# Pairing a minibinder with a lipocalin-like strand

An exposed β-strand offers a partner backbone hydrogen bonds, but water can satisfy those too. A binder must line up with the strand while also suiting the polar and greasy side chains around it. This is the problem posed by a lipocalin-like domain-containing protein from Flavobacterium caeni. All structures here are computed, and every statement about binding is a prediction from the modelled interface rather than a measurement.

Target sequence: MKKILLIALCALTFACSSSDDSSQPTVPNTPSETQHLSGRWNLSHKSVNGQIQAISDCEDQYNYYQFSADGGAIVGKFRMYQIGMTNYCEQSTTEGEYEIENGVMTYTKSSGYVSKYNVISANDLTIKLEMFYYTTNLGEVNVPQNERVIEICNKAE

Starting binder, 77 residues: MEKKTYEVKIEVDEGEQIRIKPQDKDYDYKISAKRKIPDSDEFEDVPDLIKKDDNSVTFKSKDPNTFILTIEQEEKE

Predicted structure:
């Protein structure tokens, strides 16, 4: 029984390859979408639930996305704290890979932590991003729509 | 002139780069760092902090780690 099944399994393997040609919903990233994002993008405006938020001096200097055509990314984010009576700006810079599929950008850090963004709009001058999902050491976080931060970033010259 | 010294613990993720920039220009700063030795409660000096004219320091961690920064500040003349 098993010897006959092994021969038949090899033939079914070729048929299974034909089944893999069935229409799976794959939406490949196009090179033009990735090419439009290539470059450095500095934070210009942010809003939460339709309300414009203030940009601090630290955020203005430190918050950026840098995308390369090969799918690499570098992301700078401000983290502020105070030490004694003196203010310090702390910038966290991470690197990883990004991928765009169905208008969703996935940023996978070298640490393995993931952030997902709706790409609301993108052209040669601005991008508009909305983070709706991220992971931490405690698990996954889905951001409710009224708490999502929408960022508008300008292309660096 | 009175010197003040502060210690700050900073947790750093794998591959994360941290830049610390003091904002008060009325002080001179000396910033040094130690990082946790793997599998130990002890800390070792970080030999190659990148220092810039704007009093900022930059450090990076290949693996997740804990850094202790020592910040000395002294009023300018």
């Amino acid at each position: 029984m098993k010897k006959i099944l092994l021969i038949a399994l090899c033939a079914l393997t070729f048929a299974c390859s034909s089944s893999d040609d069935s229409s799976q919903p794959t939406v490949p990233n196009t090179p033009s979408e990735t090419q439009h994002l290539s470059g450095r993008w500095n934070l210009s405006h942010k809003s939460v639930n339709g309300q414009i938020q203030a940009i601090s001096d630290c955020e203005d200097q430190y918050n950026y996305y840098q995308f390369s055509a090969d799918g690499g990314a570098i992301v700078g984010k401000f983290r502020m704290y105070q030490i004694g009576m003196t203010n310090y700006c702390e910038q966290s810079t991470t690197e990883g890979e990004y991928e765009i599929e169905n208008g969703v950008m996935t940023y996978t850090k070298s640490s393995g932590y993931v952030s997902k963004y709706n790409v609301i709009s993108a052209n040669d001058l601005t991008i508009k991003l909305e983070m709706f999902y991220y992971t931490t050491n405690l698990g996954e976080v889905n951001v409710p729509q009224n708490e999502r931060v929408i960022e508008i970033c300008n292309k660096a010259e | 002139m009175e010197k003040k010294t502060y210690e700050v613990k900073i947790e750093v993720d794998e591959g994360e780069q941290i830049r610390i920039k003091p904002q008060d220009k009325d002080y001179d700063y000396k910033i040094s760092a130690k990082r946790k030795i793997p599998d130990s409660d002890e800390f070792e000096d970080v030999p190659d902090l990148i220092k810039k004219d704007d009093n900022s320091v930059t450090f990076k961690s290949k693996d997740p780690n804990t850094f202790i920064l020592t910040i000395e500040q002294e009023e300018k003349e």

Initially, the binder's second strand and the following loop pair through Gln17, Arg19, Lys21 and Gln23 with the backbone of target Thr93, Gln91, Cys89 and Asn87, respectively. Several binder side chains gather around target Tyr88. Each mutant is made from, and compared with, the template, meaning the best design so far.

## Asparagine at 23, tryptophan at 29

Q: What happens with asparagine in place of Gln23 and tryptophan in place of Tyr29?

A: The modelled interface deteriorates. In the binder's loop, Gln23 lies against target Asn87, Tyr88 and Cys89. The shorter asparagine only grazes the first two and loses the backbone bond to Asn87. Tryptophan, on strand 3, keeps target Tyr88 and adds Thr86. The loosened loop is a plausible cause, but the replacements are not separated.

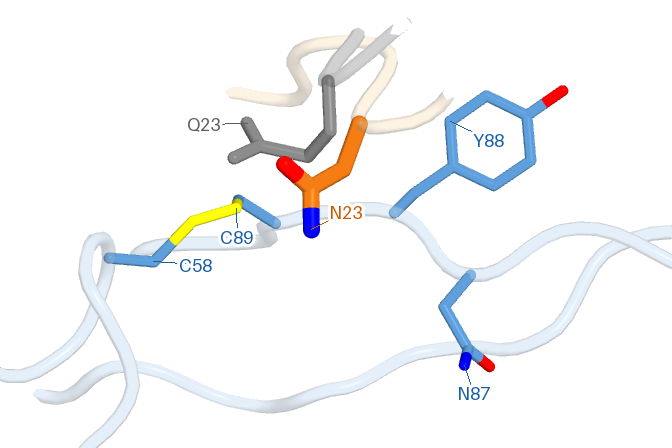
Asparagine in place of Gln23 near target Asn87, Tyr88 and Cys89, with the old side chain gray, the new one orange and the target blue. Each close-up shows one of several predicted models, with close polar atoms joined by dashes; the text counts only contacts that most of the models share.

## Arginine at 21, tryptophan at 29

Q: How does the binder fare with arginine in place of Lys21 and tryptophan in place of Tyr29?

A: Predicted binding is weaker. Arginine preserves strand 2's backbone bond to target Cys89, and tryptophan still meets target Tyr88. Binder Gln23 gains target Cys58, while binder Glu16 loses packing against target Ser92. These shifts do not show which replacement is responsible.

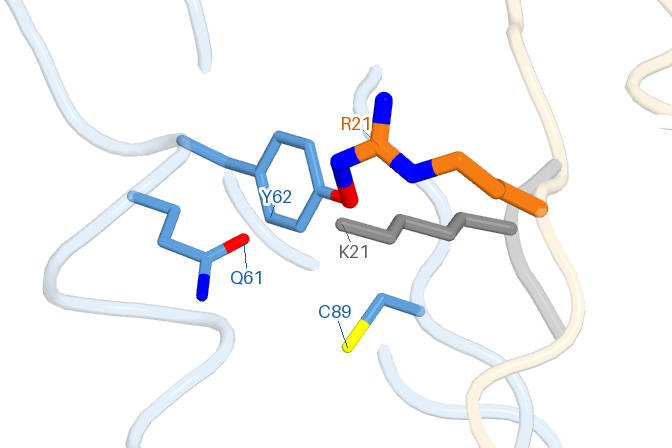
Arginine in place of Lys21, with target Gln61, Tyr62 and Cys89.

## Histidine at 73

Q: What is the effect of histidine in place of Gln73?

A: Computed binding goes up, and this mutant becomes the template. Glutamine on strand 7 hydrogen-bonds to target Thr86 and Tyr88, whereas histidine simply rests against Thr86. Binder Asp24 and Tyr27 also reach that threonine, and binder Gln23 reaches target Met80. Closer packing around this region may outweigh the lost hydrogen bonds.

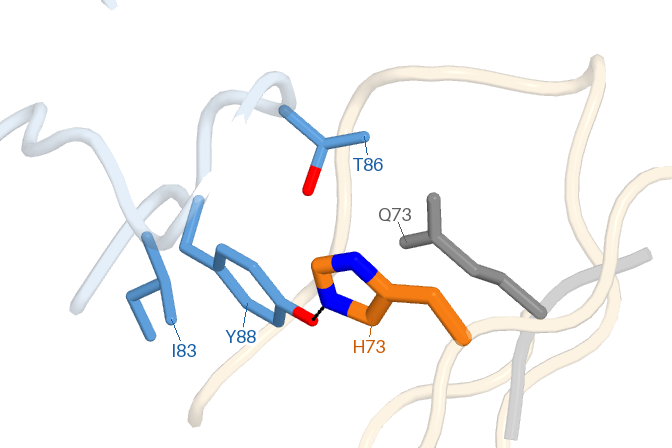
Histidine in place of Gln73, with target Ile83, Thr86 and Tyr88.

## Glutamine at 14

Q: Does glutamine in place of Glu14 make a difference?

A: Predicted binding is essentially unchanged, so the template stays. Either loop residue touches target Ser111, suggesting that this contact needs no negative charge.

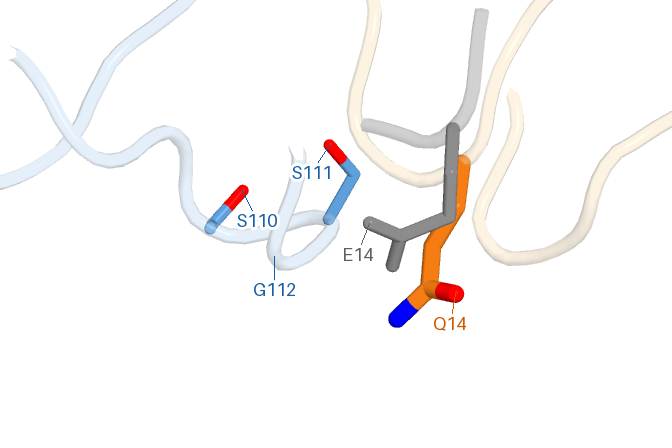
Glutamine in place of Glu14, with target Ser110, Ser111 and Gly112.

## Asparagine at 24

Q: What follows from asparagine in place of Asp24?

A: The predicted effect is negative. This loop position still touches target Thr86, but binder Tyr27 loses Thr86 and binder Tyr29 loses target Tyr88. Since the two side chains are similar in size, aspartate's charge or hydrogen-bonding pattern may help position the neighbouring tyrosines.

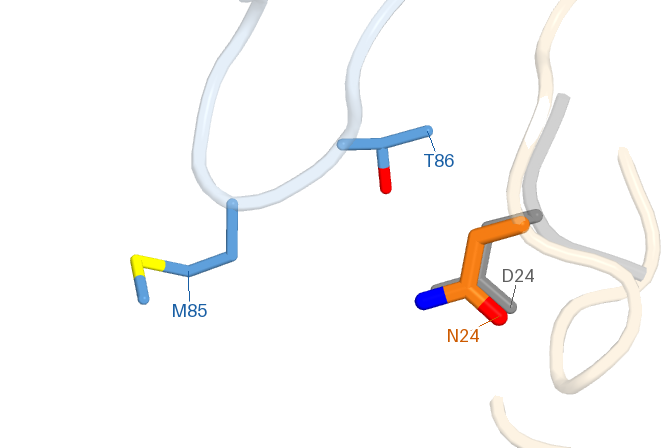
Asparagine in place of Asp24, with target Met85 and Thr86.

## Arginine at 8

Q: What does arginine in place of Val8 do?

A: Computed binding holds about level, and the replacement is not kept. Valine on strand 1 touches target Ile83. Arginine retains this, adds packing and a hydrogen bond with target Tyr81, and forms a salt bridge with target Glu90. Binder Ile20, however, loses Tyr81. That loss, and the cost of taking charged groups out of water, may cancel the gains.

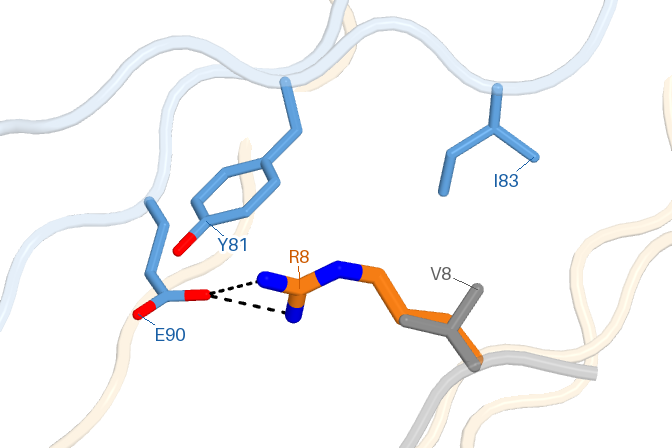
Arginine in place of Val8, with target Tyr81, Ile83 and Glu90.

## Glutamate at 13

Q: How does glutamate in place of Asp13 compare?

A: The predicted effect is neutral, leaving the template as it is. Aspartate in this loop has no lasting contact with the target, while the longer glutamate forms a salt bridge with target Lys109. Water probably solvates these flexible charges about as well as they satisfy each other.

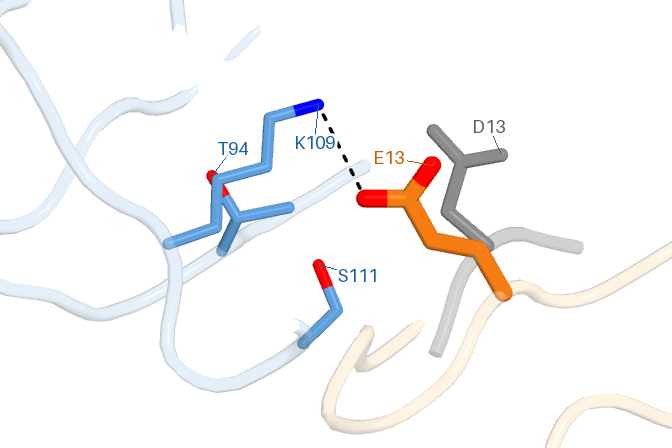
Glutamate in place of Asp13, with target Thr94, Lys109 and Ser111.

## Aspartate at 64

Q: What comes of aspartate in place of Pro64?

A: The modelled interface improves, making this the new template. The loop proline has no consistent partner on the target, but aspartate hydrogen-bonds to target Tyr113, whose hydroxyl suits a carboxylate. Binder Asp13 also settles against that tyrosine, although binder Glu16 loses packing with target Ser92. The new attachment at Tyr113 likely accounts for the gain.

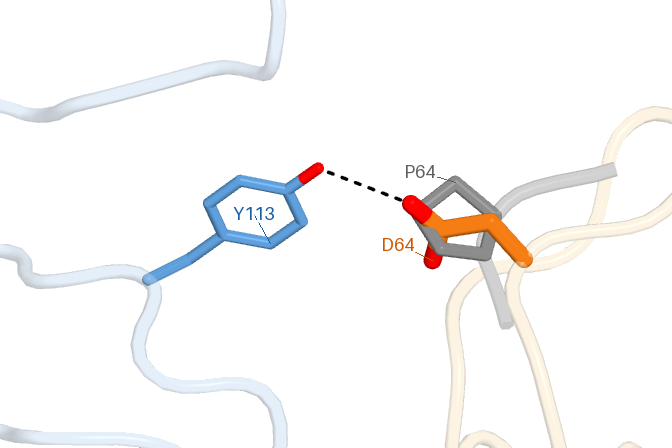
Aspartate in place of Pro64, with target Tyr113.

## Phenylalanine at 23

Q: What results from phenylalanine in place of Gln23?

A: Computed binding goes down sharply. The ring keeps target Met80, Asn87 and Cys89 and adds Cys58, but gives up Tyr88 and the backbone bond to Asn87. A broad, rigid side chain apparently cannot fit here without disturbing the end of the strand pairing.

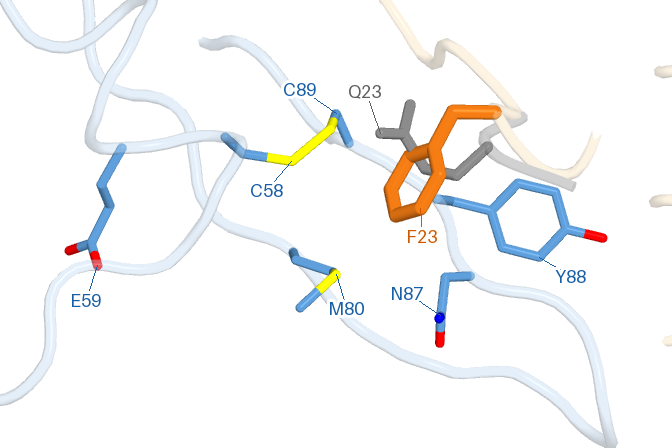
Phenylalanine in place of Gln23, with target Cys58, Glu59, Met80, Asn87, Tyr88 and Cys89.

## Lysine at 14

Q: What happens with lysine in place of Glu14?

A: The modelled interface is about as good as before, and glutamate stays. Lysine still touches target Ser111, and binder Lys21 picks up target Glu59. With acidic, neutral and basic residues faring alike, position 14 seems indifferent to charge.

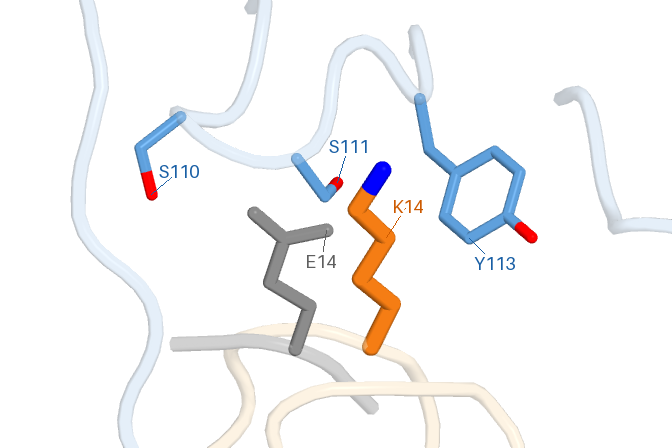
Lysine in place of Glu14, with target Ser110, Ser111 and Tyr113.

## Valine at 17, methionine at 23

Q: What is the result of valine in place of Gln17 and methionine in place of Gln23?

A: Predicted binding hardly moves, so the pair is not adopted. Valine maintains strand 2's backbone bond to target Thr93. Methionine preserves all of glutamine's loop contacts and extends to target Glu59. Both replacements could be neutral, or their effects could cancel.

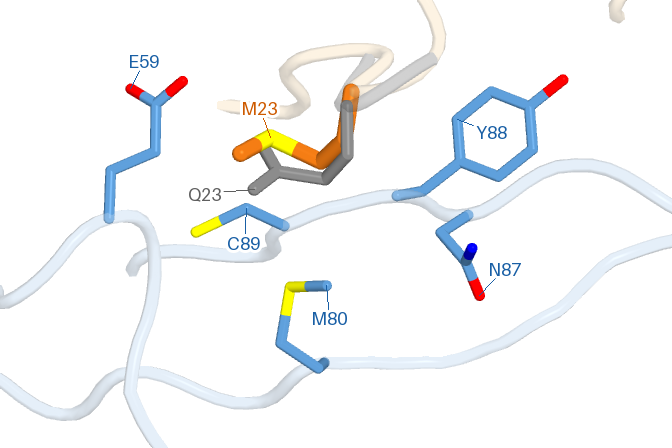
Methionine in place of Gln23, with target Glu59, Met80, Asn87, Tyr88 and Cys89.

## Methionine at 23, histidine at 52

Q: How does the template respond to methionine in place of Gln23 and histidine in place of Lys52?

A: Predicted binding is stronger, and both replacements enter the template. Methionine again adds target Glu59 while keeping the backbone bond to Asn87, and binder Asp24 gains hydrogen bonds to that asparagine, including its backbone. Neither residue at position 52, on strand 5, engages the target consistently. Flexible, nonpolar methionine plausibly suits the patch around target Met80 and Cys89, but it is never tested alone and cannot take sole credit.

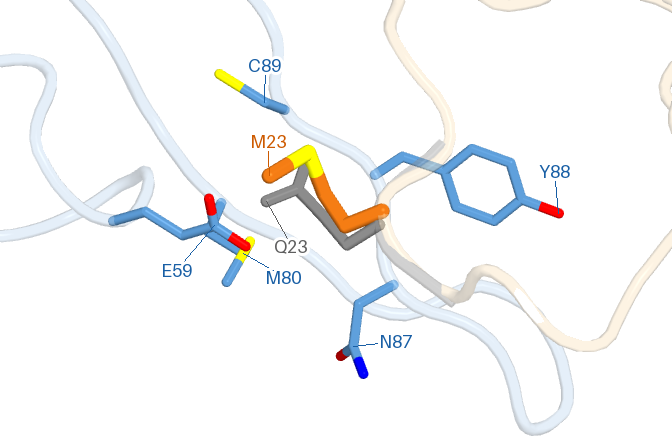
Methionine in place of Gln23 in this mutant, with target Glu59, Met80, Asn87, Tyr88 and Cys89.

## Alanine at 27

Q: What does alanine in place of Tyr27 change?

A: The modelled interface deteriorates. Tyrosine on strand 3 leans against target Thr86, which alanine does not reach. Binder Tyr29 picks up that contact, but binder Asp24 loses both Thr86 and its hydrogen bonds to target Asn87. The ring may therefore brace the loop as well as touch the target.

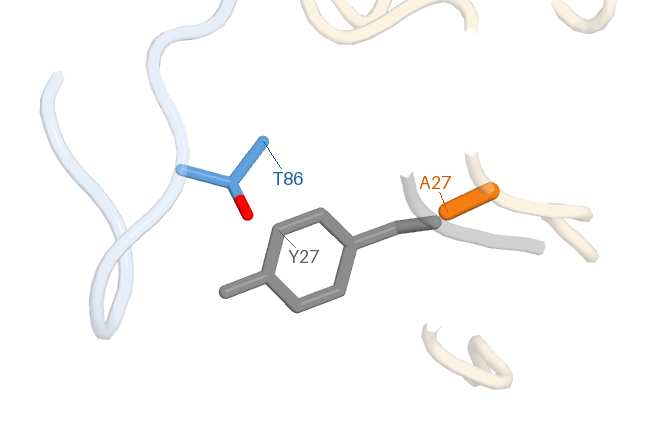
Alanine in place of Tyr27, with target Thr86.

## Threonine at 18

Q: How does threonine in place of Ile18 fare?

A: Computed binding goes down. Isoleucine on strand 2 sits against target Ser92, whereas threonine meets Glu90 instead. Binder Asp64 also loses its hold on target Tyr113. A smaller, more polar side chain may support this part of the interface less well.

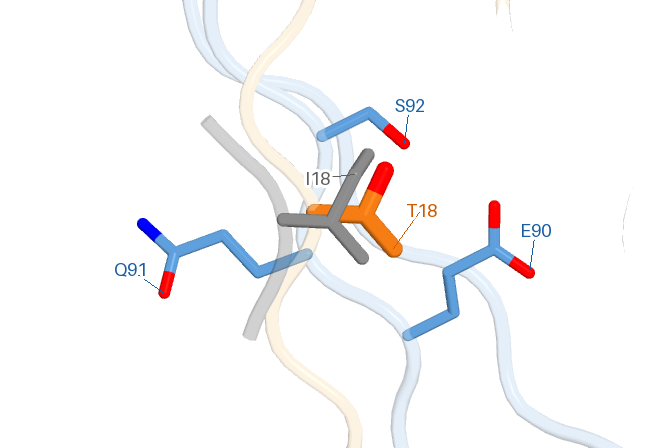
Threonine in place of Ile18, with target Glu90, Gln91 and Ser92.

## Valine at 22

Q: What is the effect of valine in place of Pro22?

A: The predicted effect is negative. Both residues touch target Tyr88 from the end of strand 2. With valine, though, binder Ile20 loses Tyr88, and binder Asp24 loses target Thr86 and its bond to the Asn87 backbone. Proline's constrained ring probably sets the shape of this stretch.

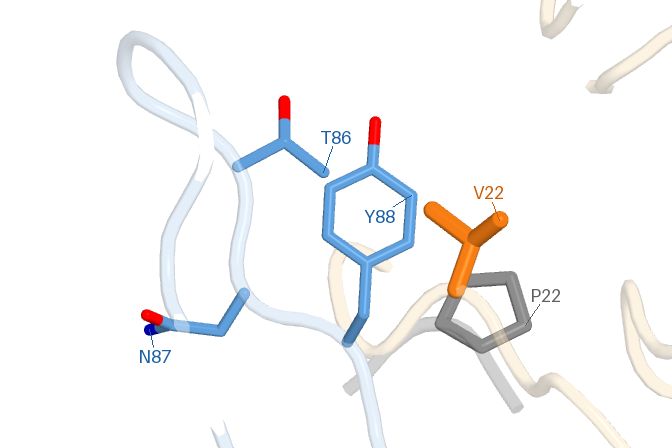
Valine in place of Pro22, with target Thr86, Asn87 and Tyr88.

## Alanine at 8, histidine at 23

Q: What follows from alanine in place of Val8 and histidine in place of Met23?

A: Predicted binding is much weaker. Alanine still touches target Ile83. Histidine keeps the backbone bond to target Asn87 but loses Glu59 and Tyr88, and binder Asp24 loses a hydrogen bond to Asn87. New contacts from binder Tyr29 to target Thr86 and binder Ile71 to target Ile83 do not compensate. As with phenylalanine, a ring at 23 may fit poorly, though alanine could share the blame.

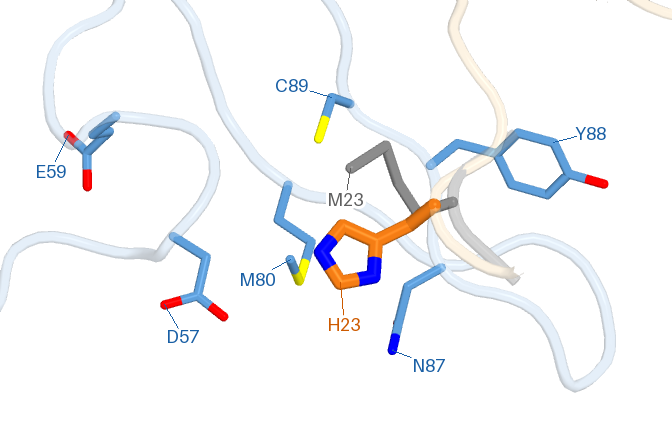
Histidine in place of Met23, with target Asp57, Glu59, Met80, Asn87, Tyr88 and Cys89.

## Lysine at 19

Q: Does lysine in place of Arg19 matter?

A: Computed binding stays much the same, and arginine remains. Strand 2 bonds to target Gln91 through the backbone here, which either basic residue can supply.

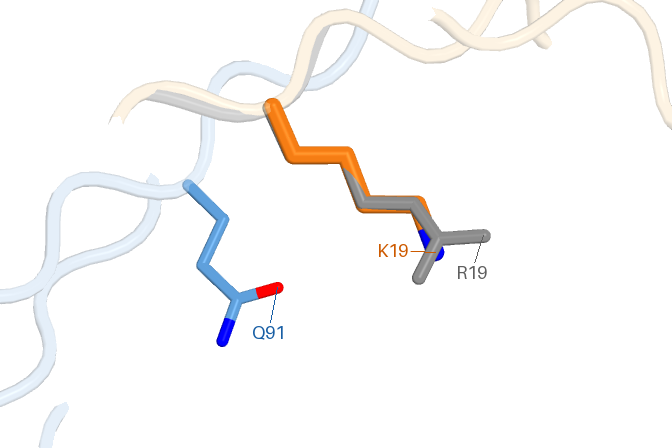
Lysine in place of Arg19, with target Gln91.

## Arginine at 21

Q: What does arginine in place of Lys21 do on its own?

A: The modelled interface deteriorates. The backbone bond to target Cys89 survives, and the contacts offer no explanation. Arginine may thus have contributed to the earlier decline alongside tryptophan at 29, although that mutant had a different template.

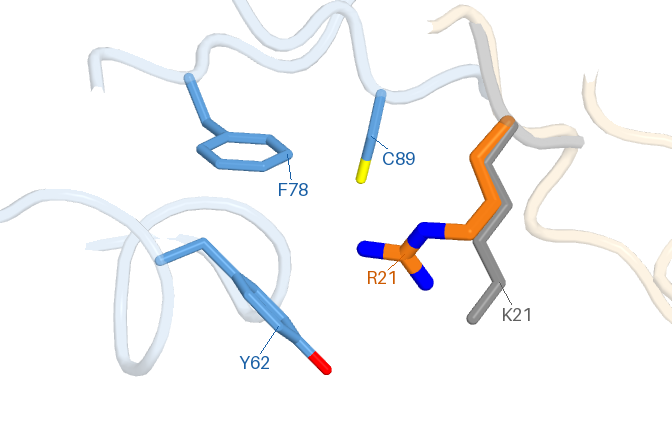
Arginine in place of Lys21, with the old binder laid onto the new pose and target Tyr62, Phe78 and Cys89 drawn.

## Glycine at 18

Q: What happens with glycine in place of Ile18?

A: The predicted effect is strongly negative. Glycine loses target Ser92 and only brushes Gln91. Farther along, binder Met23 trades target Glu59 and Met80 for Cys58, and binder Asp24 loses its bond to the target Asn87 backbone, while binder Val8 gains target Tyr81. Isoleucine, threonine and glycine form a descending series, suggesting that nonpolar bulk and a preference for strand geometry steady the pairing.

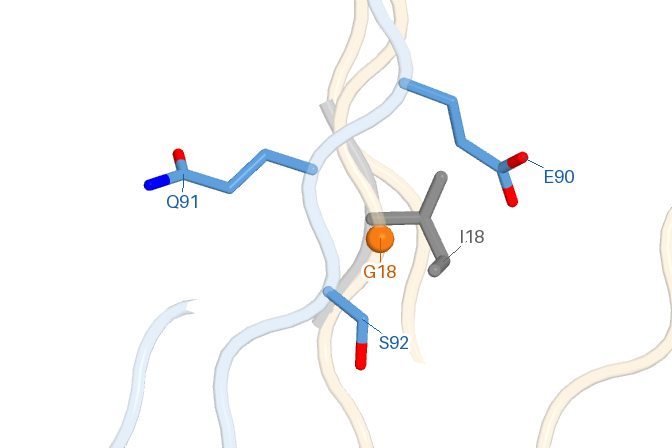
Glycine in place of Ile18, with target Glu90, Gln91 and Ser92.

## The resulting design

The best design overall carries methionine in place of Gln23, histidine in place of Lys52, aspartate in place of Pro64 and histidine in place of Gln73. Its interface is confidently modelled, and predicted binding is much stronger than at the start.

Final binder: MEKKTYEVKIEVDEGEQIRIKPMDKDYDYKISAKRKIPDSDEFEDVPDLIKHDDNSVTFKSKDDNTFILTIEHEEKE

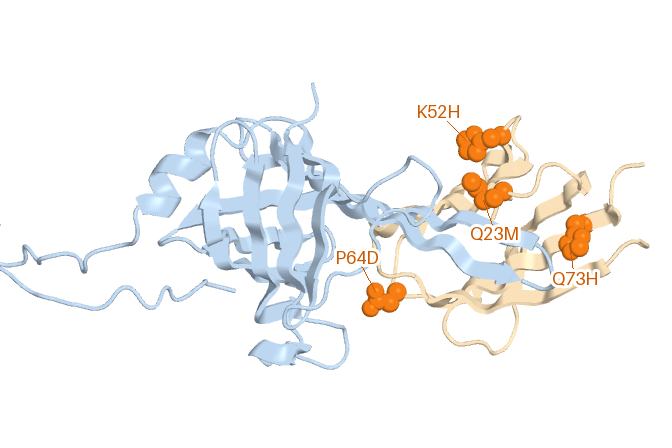
The final complex, with the target pale blue, the binder pale orange and the side chains that differ from the start as orange spheres.

## What this target asks of a binder

The predictions favor backbone pairing from binder positions 17, 19, 21 and 23 to the target strand between Thr93 and Asn87. Along it, they prefer branched, nonpolar isoleucine at 18, lysine at 21 and proline at 22. Position 23 appears to need a long, unbranched side chain, methionine or glutamine, that reaches target Met80, Tyr88 and Cys89.

Nearby, the models favor binder Asp24 and Tyr27 against target Thr86, with the aspartate also bonding to Asn87. Binder Ile20, Pro22, Tyr29 and Ile71 surround target Tyr88, while binder Tyr6 and Val8 cover target Ile83. Histidine is preferred to glutamine at 73, perhaps indirectly, since it has no lasting target contact in the final model. Aspartate at 64 gives target Tyr113 a hydrogen-bond partner.

The predictions argue against rings at 23, smaller residues at 18 or 27, arginine at 21, valine at 22 and asparagine at 24. They also disfavor the mutants with asparagine at 23 or tryptophan at 29, though neither is tested alone. Charge at 14 and added salt bridges from 8 or 13 make little computed difference.